The target is a peptidyl-prolyl cis-trans isomerase from the FCB group of bacteria, an enzyme that speeds rotation about the peptide bond preceding proline. The sequence shown may be one domain of the protein. Its binding site combines strands bearing both hydrophobic and polar side chains, a largely hydrophobic helical patch, and several surrounding loops.

Target sequence: MKKIFYLVLVVFGFSCFANAQSTKVLIETSMGDMTVVLYDDTPKHRDNFIKLANEGFYEDLLFHRVINGFMIQGGDPDSKGAAPNKPLGNGGPGYTIPAEFNPKYIHKKGALAAARTGDHVNPERRSSGSQFYIVQGVKYTDMQMDSMEKQFGRKIEEKDRDVYATIGGTPHLDTQYTVFGEVVKGLEVIDKIASVKTYPGDRPVEDVKILKVSVIK

Starting binder, a 64-residue minibinder: MTFETREEYAREVVRRYRAELAERGYSASDTLNEEMDVSYVLVQLEGLPLSDLTIEEGLAVLRQ

The predicted pose of the binder on its target:
């Protein structure tokens, strides 16, 4: 009995250690830095984001679409060195990623999620290989969330309602887009970027650059 | 123009907005943000019955 108990403790200890290493990434922008954690339960999106970061893919790309009260969006490779009048939002790395929907990951403020094409050409809701957004959102009252449940035909769990009432977010995107990480430091940078002046189509008048994306050891 | 559902209405608003952007030389020809914009229109116009929704009201939501 003592030898069996010792073996169980050793195995349990190794499991705990292995689960403690979540990947952190630093996103350096022309308007400040954000630290994100990438979710282990979305491994395809996590591993792809790490791969592109390590390749320098995001360097000098823009947050090419920002909407105050909603989100900031980047990761279009066509935005690198783009002239002020260049249409943006159509680029990607030449591949898509299967959706990784997890109901515990919601579009709270700071959520890192993958952009995708619309349902009529993308019924499997596959993610862009490179385009992502970071949620700003707004706070919602219980009445507003009741109305959303009716409009979209799905329940918002009570714990998630508390998050949307306090932290805020974009609950109408839940279940539709893959959420694969969250901002844990530099949440105020989201507000700075989201509030800039934009052209029609939501491109910042003064470019907001991604300077570097790096895995933090 | 008449719509049978709020979703049908919101998709037509998004389609027209993208045509407007394209005519003005802005980014408007992809579907990357389509579902996001459809959902946004629906949220911003919540509380108005379908019979009261106009294309002009929907476009105003996206033009900000």
């Amino acid at each position: 009995m003592k030898k069996i108990f010792y073996l169980v403790l050793v195995v349990f200890g190794f499991s705990c250690f292995a689960n403690a290493q979540s990947t952190k990434v630093l996103i350096e922008t022309s308007m400040g830095d954000m630290t994100v954690v990438l979710y282990d339960d979305t491994p395809k999106h996590r591993d792809n984001f790490i791969k592109l970061a390590n390749e320098g893919f995001y360097e000098d790309l823009l947050f090419h679409r920002v909407i105050n009260g909603f989100m900031i969006q980047g990761g279009d490779p066509d935005s690198k060195g783009a002239a002020p009048n260049k249409p943006l939002g159509n680029g990607g790395p030449g591949y898509t990623i299967p959706a990784e929907f997890n109901p515990k990951y919601i579009h709270k403020k700071g959520a890192l999620a993958a952009a995708r094409t619309g349902d009529h050409v993308n019924p499997e809701r596959r993610s862009s290989g490179s385009q992502f957004y970071i949620v700003q959102g707004v706070k919602y009252t219980d009445m507003q969330m009741d109305s959303m449940e009716k409009q979209f035909g799905r329940k918002i769990e009570e714990k998630d309602r508390d998050v949307y009432a306090t932290i805020g977010g974009t609950p109408h995107l839940d279940t539709q887009y893959t959420v694969f990480g969250e901002v844990v430091k530099g949440l105020e940078v989201i507000d700075k970027i989201a509030s800039v002046k934009t052209y029609p189509g939501d491109r910042p008048v003064e470019d907001v650059k991604i300077l570097k994306v790096s895995v933090i050891k | 123009m008449t719509f049978e559902t709020r979703e049908e209405y919101a998709r037509e608003v998004v389609r027209r907005y993208r045509a407007e952007l394209a005519e003005r030389g802005y980014s408007a020809s992809d579907t990357l943000n389509e579902e996001m914009d459809v959902s946004y229109v629906l949220v911003q116009l919540e509380g108005l019955p379908l019979s009261d929704l106009t294309i002009e009201e929907g476009l105003a939501v996206l033009r900000q």

All structures here are models, and each verdict on whether a substitution helps binding, harms it or leaves it alone comes from computation, not measurement.

At the start, the binder's second helix sets Met36 among the target's Phe70, Met71, Tyr133, Leu173 and Tyr177, and Val43 against the helical patch. The binder loop leading into that helix runs past the target's Leu88, Asn90 and Arg116, while the first helix reaches the target's Gln151 and Pro200. Each mutant is made from the best design so far, called the template, and compared with it.

## Mutant 1: position 46

Q: What does Glu46→Tyr do in the loop after the binder's second helix?

A: It gives a poorer predicted binder. Glu46 rests against the target's Ser147. Tyrosine keeps that contact and also lies against the target's Gln144, hydrogen bonding to it, while the backbone of binder Leu42 gains a hydrogen bond to target Gln151. These apparent gains do not explain the decline. The starting design remains the template.

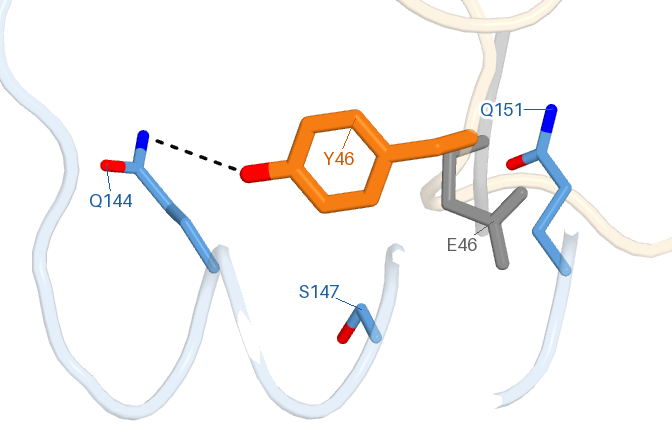
Glu46→Tyr beside the target's Gln144, Ser147 and Gln151, with the old side chain in gray, the new one in orange and target residues in blue. Dashes in these pictures mark polar contacts in a single prediction; a bond that most other predictions lack is treated as absent in the text.

## Mutant 2: positions 21 and 36

Q: How does the binder fare with Leu21→Arg in its first helix and Met36→Gln in its second?

A: This mutant is a far poorer predicted binder and cannot be placed reliably on the target. In the template, Leu21 covers the target's Pro200 and Gly201, and Met36 fills the hydrophobic pocket around target Phe70 and Tyr177. Polar side chains probably suit such surfaces badly, though the damage cannot be assigned to either substitution alone. Neither is kept.

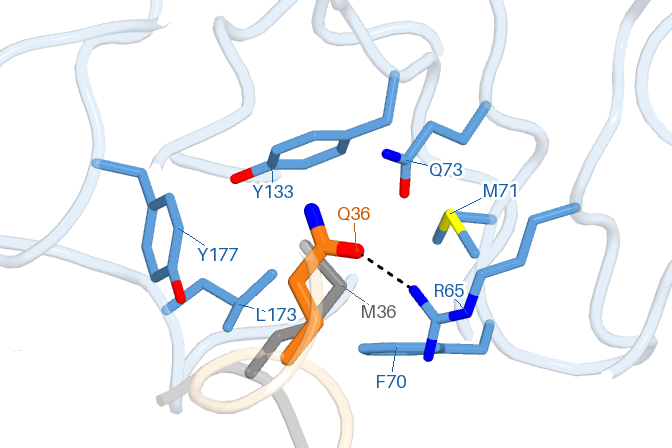
Met36→Gln with the target's Phe70, Met71, Tyr133, Leu173 and Tyr177.

## Mutant 3: position 46

Q: What if the loop after the second helix takes Glu46→Leu?

A: The result is a better predicted binder. Where glutamate meets only the target's Ser147, leucine also reaches Met148 and Gln151. A nonpolar side chain plausibly suits Met148, which neither glutamate nor tyrosine engages. Nearby, binder Val43 trades target Met148 for Tyr140, and farther off binder Ser29 gains a backbone hydrogen bond to target Asn90. Leu46 enters the template.

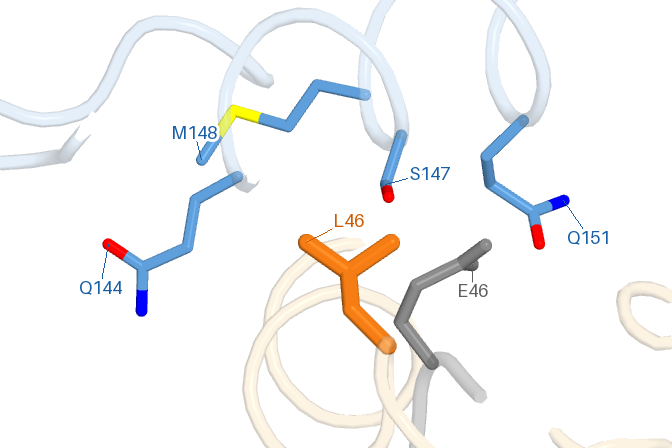
Glu46→Leu with the target's Ser147, Met148 and Gln151.

## Mutant 4: positions 29 and 39

Q: What comes of pairing Ser29→Arg, in the loop between the first two helices, with Ser39→Gln in the second helix?

A: Predicted binding stays about level. Arg29 gives up serine's side-chain hydrogen bond to the target's Asn90 but keeps the bond made by its backbone. Gln39 stays against target Phe152 and exchanges contact with His172 for a hydrogen bond to Gln176. Gains and losses may cancel, or each may matter little. The template keeps both serines.

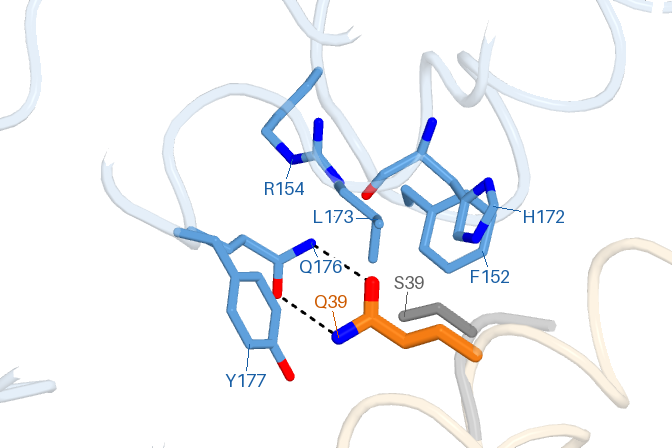
Ser39→Gln with the target's Phe152, His172 and Gln176.

## Mutant 5: position 29

Q: How does Ser29→Ala, alone in the same loop, compare?

A: It is neither a better nor a poorer predicted binder to any clear degree. Serine's hydrogen bonds to the target's Asn90 disappear, and alanine only grazes Gly89 and Asn90. Those bonds seem to be worth little, perhaps because water can replace them. The template is unchanged.

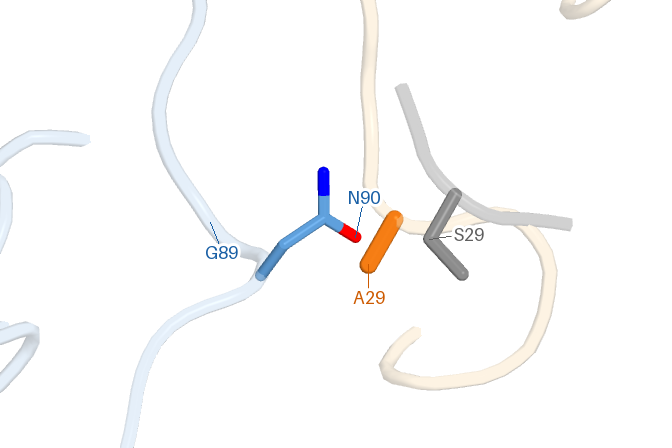
Ser29→Ala with the target's Gly89 and Asn90.

## Mutant 6: positions 32 and 35

Q: What follows from Leu32→Met in that loop together with Glu35→Asp near the start of the second helix?

A: Together they make a better predicted binder. Met32 keeps leucine's contacts with the target's Arg116, Thr117 and Gln131 and adds Ala115, possibly because an unbranched chain fits more easily. Asp35 still touches target Gly118 and hydrogen bonds to the backbone of Asp119. It no longer packs against Asp119, although the negative charges remain close. Neither substitution can be credited alone, and both are carried forward.

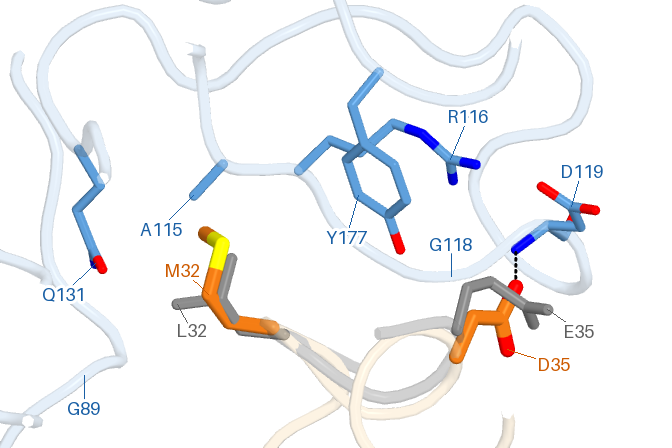
Leu32→Met and Glu35→Asp with the target's Ala115, Arg116, Gly118, Asp119 and Gln131.

## Mutant 7: position 35

Q: What happens when Asp35→Phe puts an aromatic ring on the second helix?

A: The mutant is a better predicted binder. The side chain leaves the target's Gly118 and Asp119, giving up its hydrogen bond, and lies against Gln176 and Tyr177. The ring probably offers these residues a broad packing surface, and relief of charge repulsion may contribute. Elsewhere, binder Ser27 gains a hydrogen bond to the backbone of target Leu88. Phe35 joins the template.

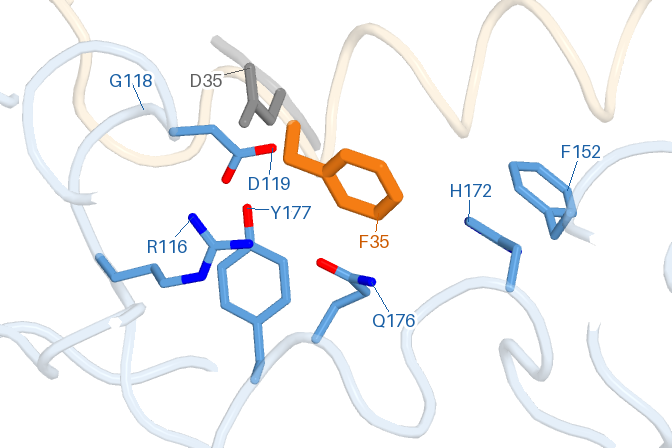
Asp35→Phe with the target's Gly118, Asp119, Gln176 and Tyr177.

## Mutant 8: position 43

Q: Farther along the second helix, what is the effect of Val43→Gln?

A: A poorer predicted binder results. Valine nestles among the target's Tyr140, Met148, Phe152 and His172, whereas glutamine engages only Tyr140, with a hydrogen bond. That bond apparently cannot repay the lost hydrophobic packing. Binder Arg6 also loses its hydrogen bond to target Gln151. Val43 stays.

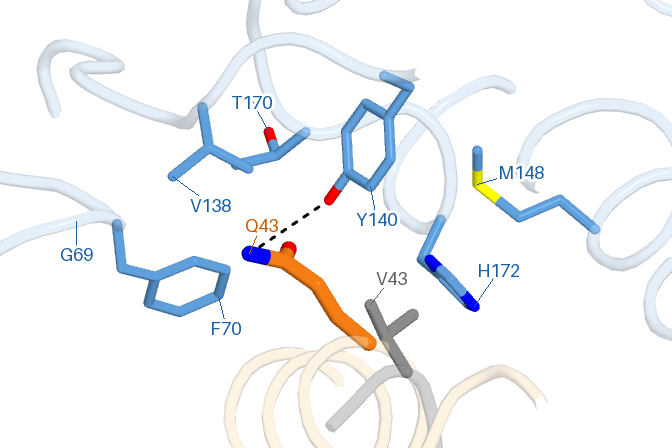
Val43→Gln with the target's Tyr140, Met148 and His172.

## Mutant 9: position 35

Q: How does Phe35→Met, one hydrophobic side chain for another, turn out?

A: It yields a much poorer predicted binder. Methionine lies against the target's Gly118 and Asp119, abandoning the contacts that phenylalanine makes with Gln176 and Tyr177. Since methionine is also uncharged, removing the acid seems insufficient to explain the advantage of Phe35, which the template retains.

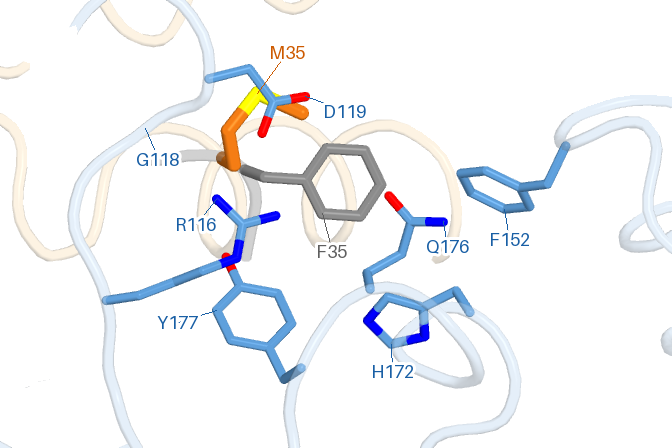
Phe35→Met with the target's Gly118, Asp119, Gln176 and Tyr177.

## Mutant 10: position 17

Q: What does Tyr17→Arg do in the first helix?

A: It makes the design a poorer predicted binder. Tyrosine only brushes the target's Gly201, and arginine has similarly faint contact with Pro200 and Gly201, so the local contacts explain little. The effect may be indirect, as binder Ser27 loses its packing with target Leu88, and binder Val43 with target Met148. Tyr17 is kept.

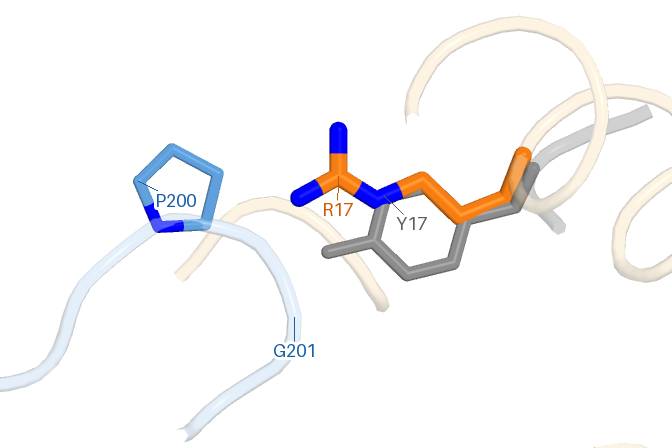
Tyr17→Arg with the target's Pro200 and Gly201.

## Mutant 11: position 46

Q: Back in the loop after the second helix, how does Leu46→Met fare?

A: The two designs are comparable predicted binders. Methionine preserves leucine's contacts with the target's Ser147 and Met148 and extends to Gln144. This fits the idea that nonpolar contact with Met148 is useful, while reaching Gln144, as tyrosine also does, adds little. The template keeps Leu46.

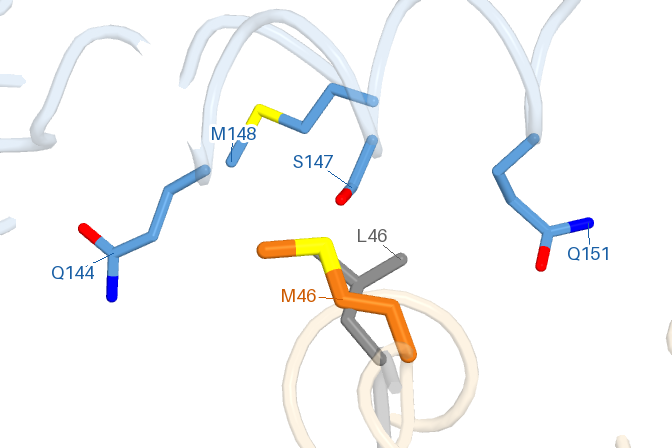
Leu46→Met with the target's Gln144, Ser147 and Met148.

## Mutant 12: position 6

Q: What is the outcome of Arg6→Tyr, early in the first helix?

A: This is a far poorer predicted binder. Arginine hydrogen bonds to the target's Gln151, whereas tyrosine merely leans on it, and binder Leu42 loses its own contact with Gln151. A long, flexible hydrogen bond donor probably suits that amide better than a rigid ring, although the lost charge could also matter. Arg6 remains.

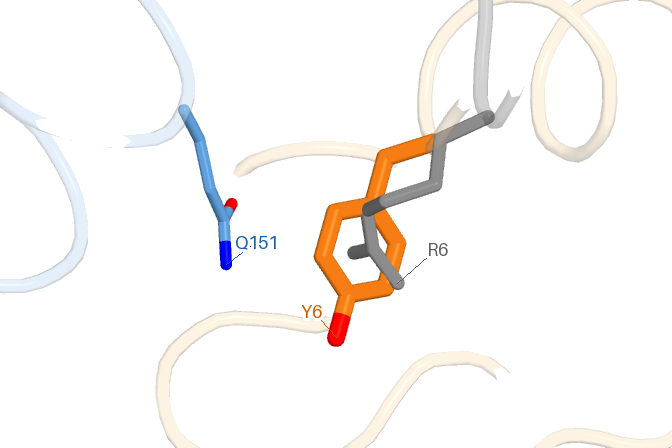
Arg6→Tyr with the target's Gln151.

## Mutant 13: positions 30 and 32

Q: What if the loop between the first two helices takes both Asp30→His and Met32→Gln?

A: The pair gives a poorer predicted binder. His30 lacks the hydrogen bond from the Asp30 backbone to the target's Asn90. Gln32 holds on to target Gln131 but loses methionine's contacts with Ala115, Arg116 and Ser128. The loop appears less well seated, and either substitution could be responsible. Neither is adopted.

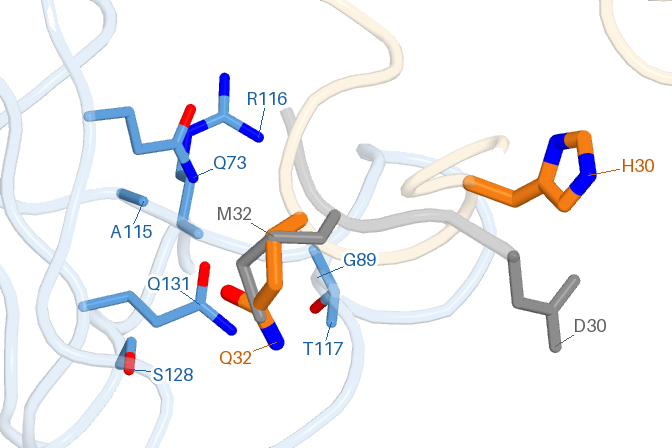
Asp30→His and Met32→Gln with the target's Gly89, Ala115, Arg116, Ser128 and Gln131.

## Mutant 14: position 26

Q: Tyr26→Phe removes a hydroxyl group from the same loop. What does that do?

A: It produces a much poorer predicted binder, with no dependable model of the complex. In the template, Tyr26 lies against the target's Tyr199 and Pro200. Phenylalanine could in principle do the same, so these contacts do not explain the loss. The hydroxyl might help shape the binder's own loop, but that is conjecture. Tyr26 stays.

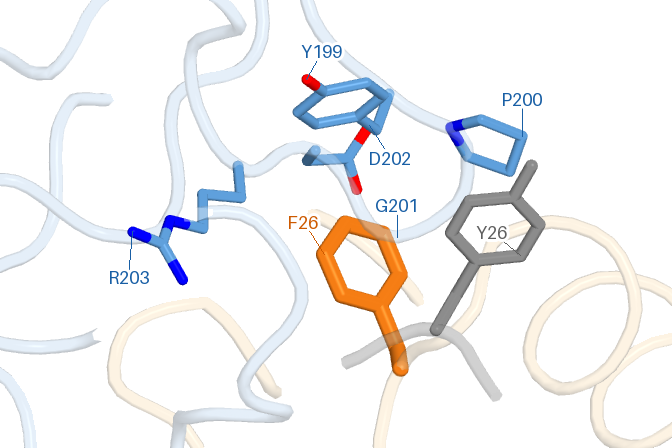
Tyr26→Phe, overlaid on the template's pose, with the target's Tyr199, Pro200 and Gly201.

## Mutant 15: position 37

Q: How does the design respond to Asp37→Gln in the second helix?

A: It becomes a poorer predicted binder. Aspartate forms a salt bridge with the target's Arg65, while neutral glutamine hardly reaches that residue. Losing the charge pair is the likely cost, and a new hydrogen bond from binder Thr31 to target Gln73 does not appear to offset it. The template retains Asp37.

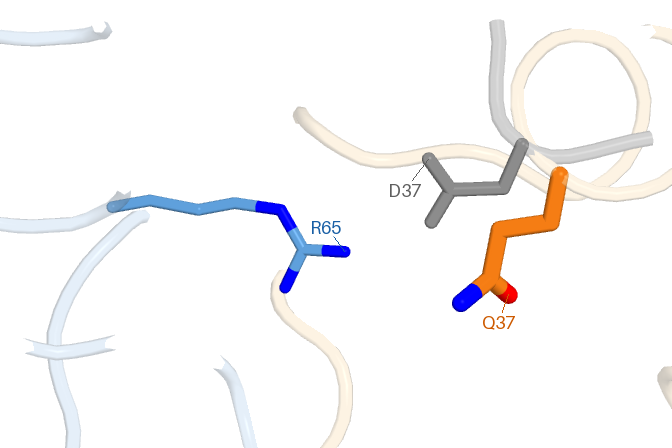
Asp37→Gln with the target's Arg65.

## Mutant 16: position 35

Q: What does Phe35→Ile, which brings a branched side chain to the second helix, do?

A: Isoleucine makes a far poorer predicted binder. It touches the target's Asp119 and Tyr177 but misses Gln176, and binder Asn33 loses both its contact with target Ala115 and its backbone-to-backbone hydrogen bond with Arg116. Taken with the methionine result, this suggests that the ring's size and flat shape matter beyond hydrophobicity. Phe35 is kept.

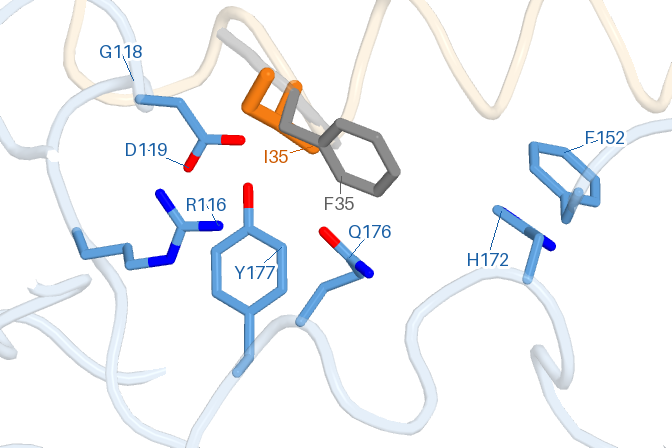
Phe35→Ile with the target's Arg116, Asp119, Gln176 and Tyr177.

## The final design and what the target favors

The best design is mutant 7, which carries Leu32→Met, Glu35→Phe (by way of aspartate) and Glu46→Leu. It is a far better predicted binder than the start, and its interface is modelled with confidence.

Final sequence: MTFETREEYAREVVRRYRAELAERGYSASDTMNEFMDVSYVLVQLLGLPLSDLTIEEGLAVLRQ

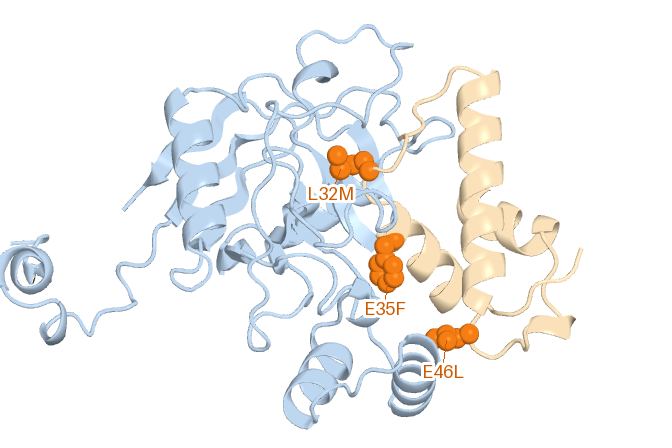
The whole final complex, with the target in pale blue, the binder in pale orange and the side chains that differ from the start as orange spheres.

The predictions favor a hydrophobic face on the binder's second helix. An aromatic ring at position 35 lies on the target's Gln176 and Tyr177, Met36 fills the pocket around target Phe70, and a compact nonpolar residue at 43 fits among the target's Tyr140, Met148, Phe152 and His172. Leucine or methionine at 46 extends this face over target Met148.

Around that face, the models prefer an acid at binder position 37 for target Arg65, arginine at 6 for target Gln151, and tyrosines at 17 and 26, for reasons the contacts leave unclear. They also favor nonpolar side chains at 21 and 32, although the evidence there, as at 36, comes only from paired substitutions. Binder Thr31 and Asn33 hydrogen bond to the backbone of the target's Gly118 and Arg116, but remain untested. Position 29 appears tolerant, and 39 may be too.

The predictions argue against polar side chains at the hydrophobic positions, methionine or isoleucine in place of the ring at 35, and tyrosine at 6 or 46. On this target, they favor keeping well-fitted nonpolar packing over trading it for a new hydrogen bond.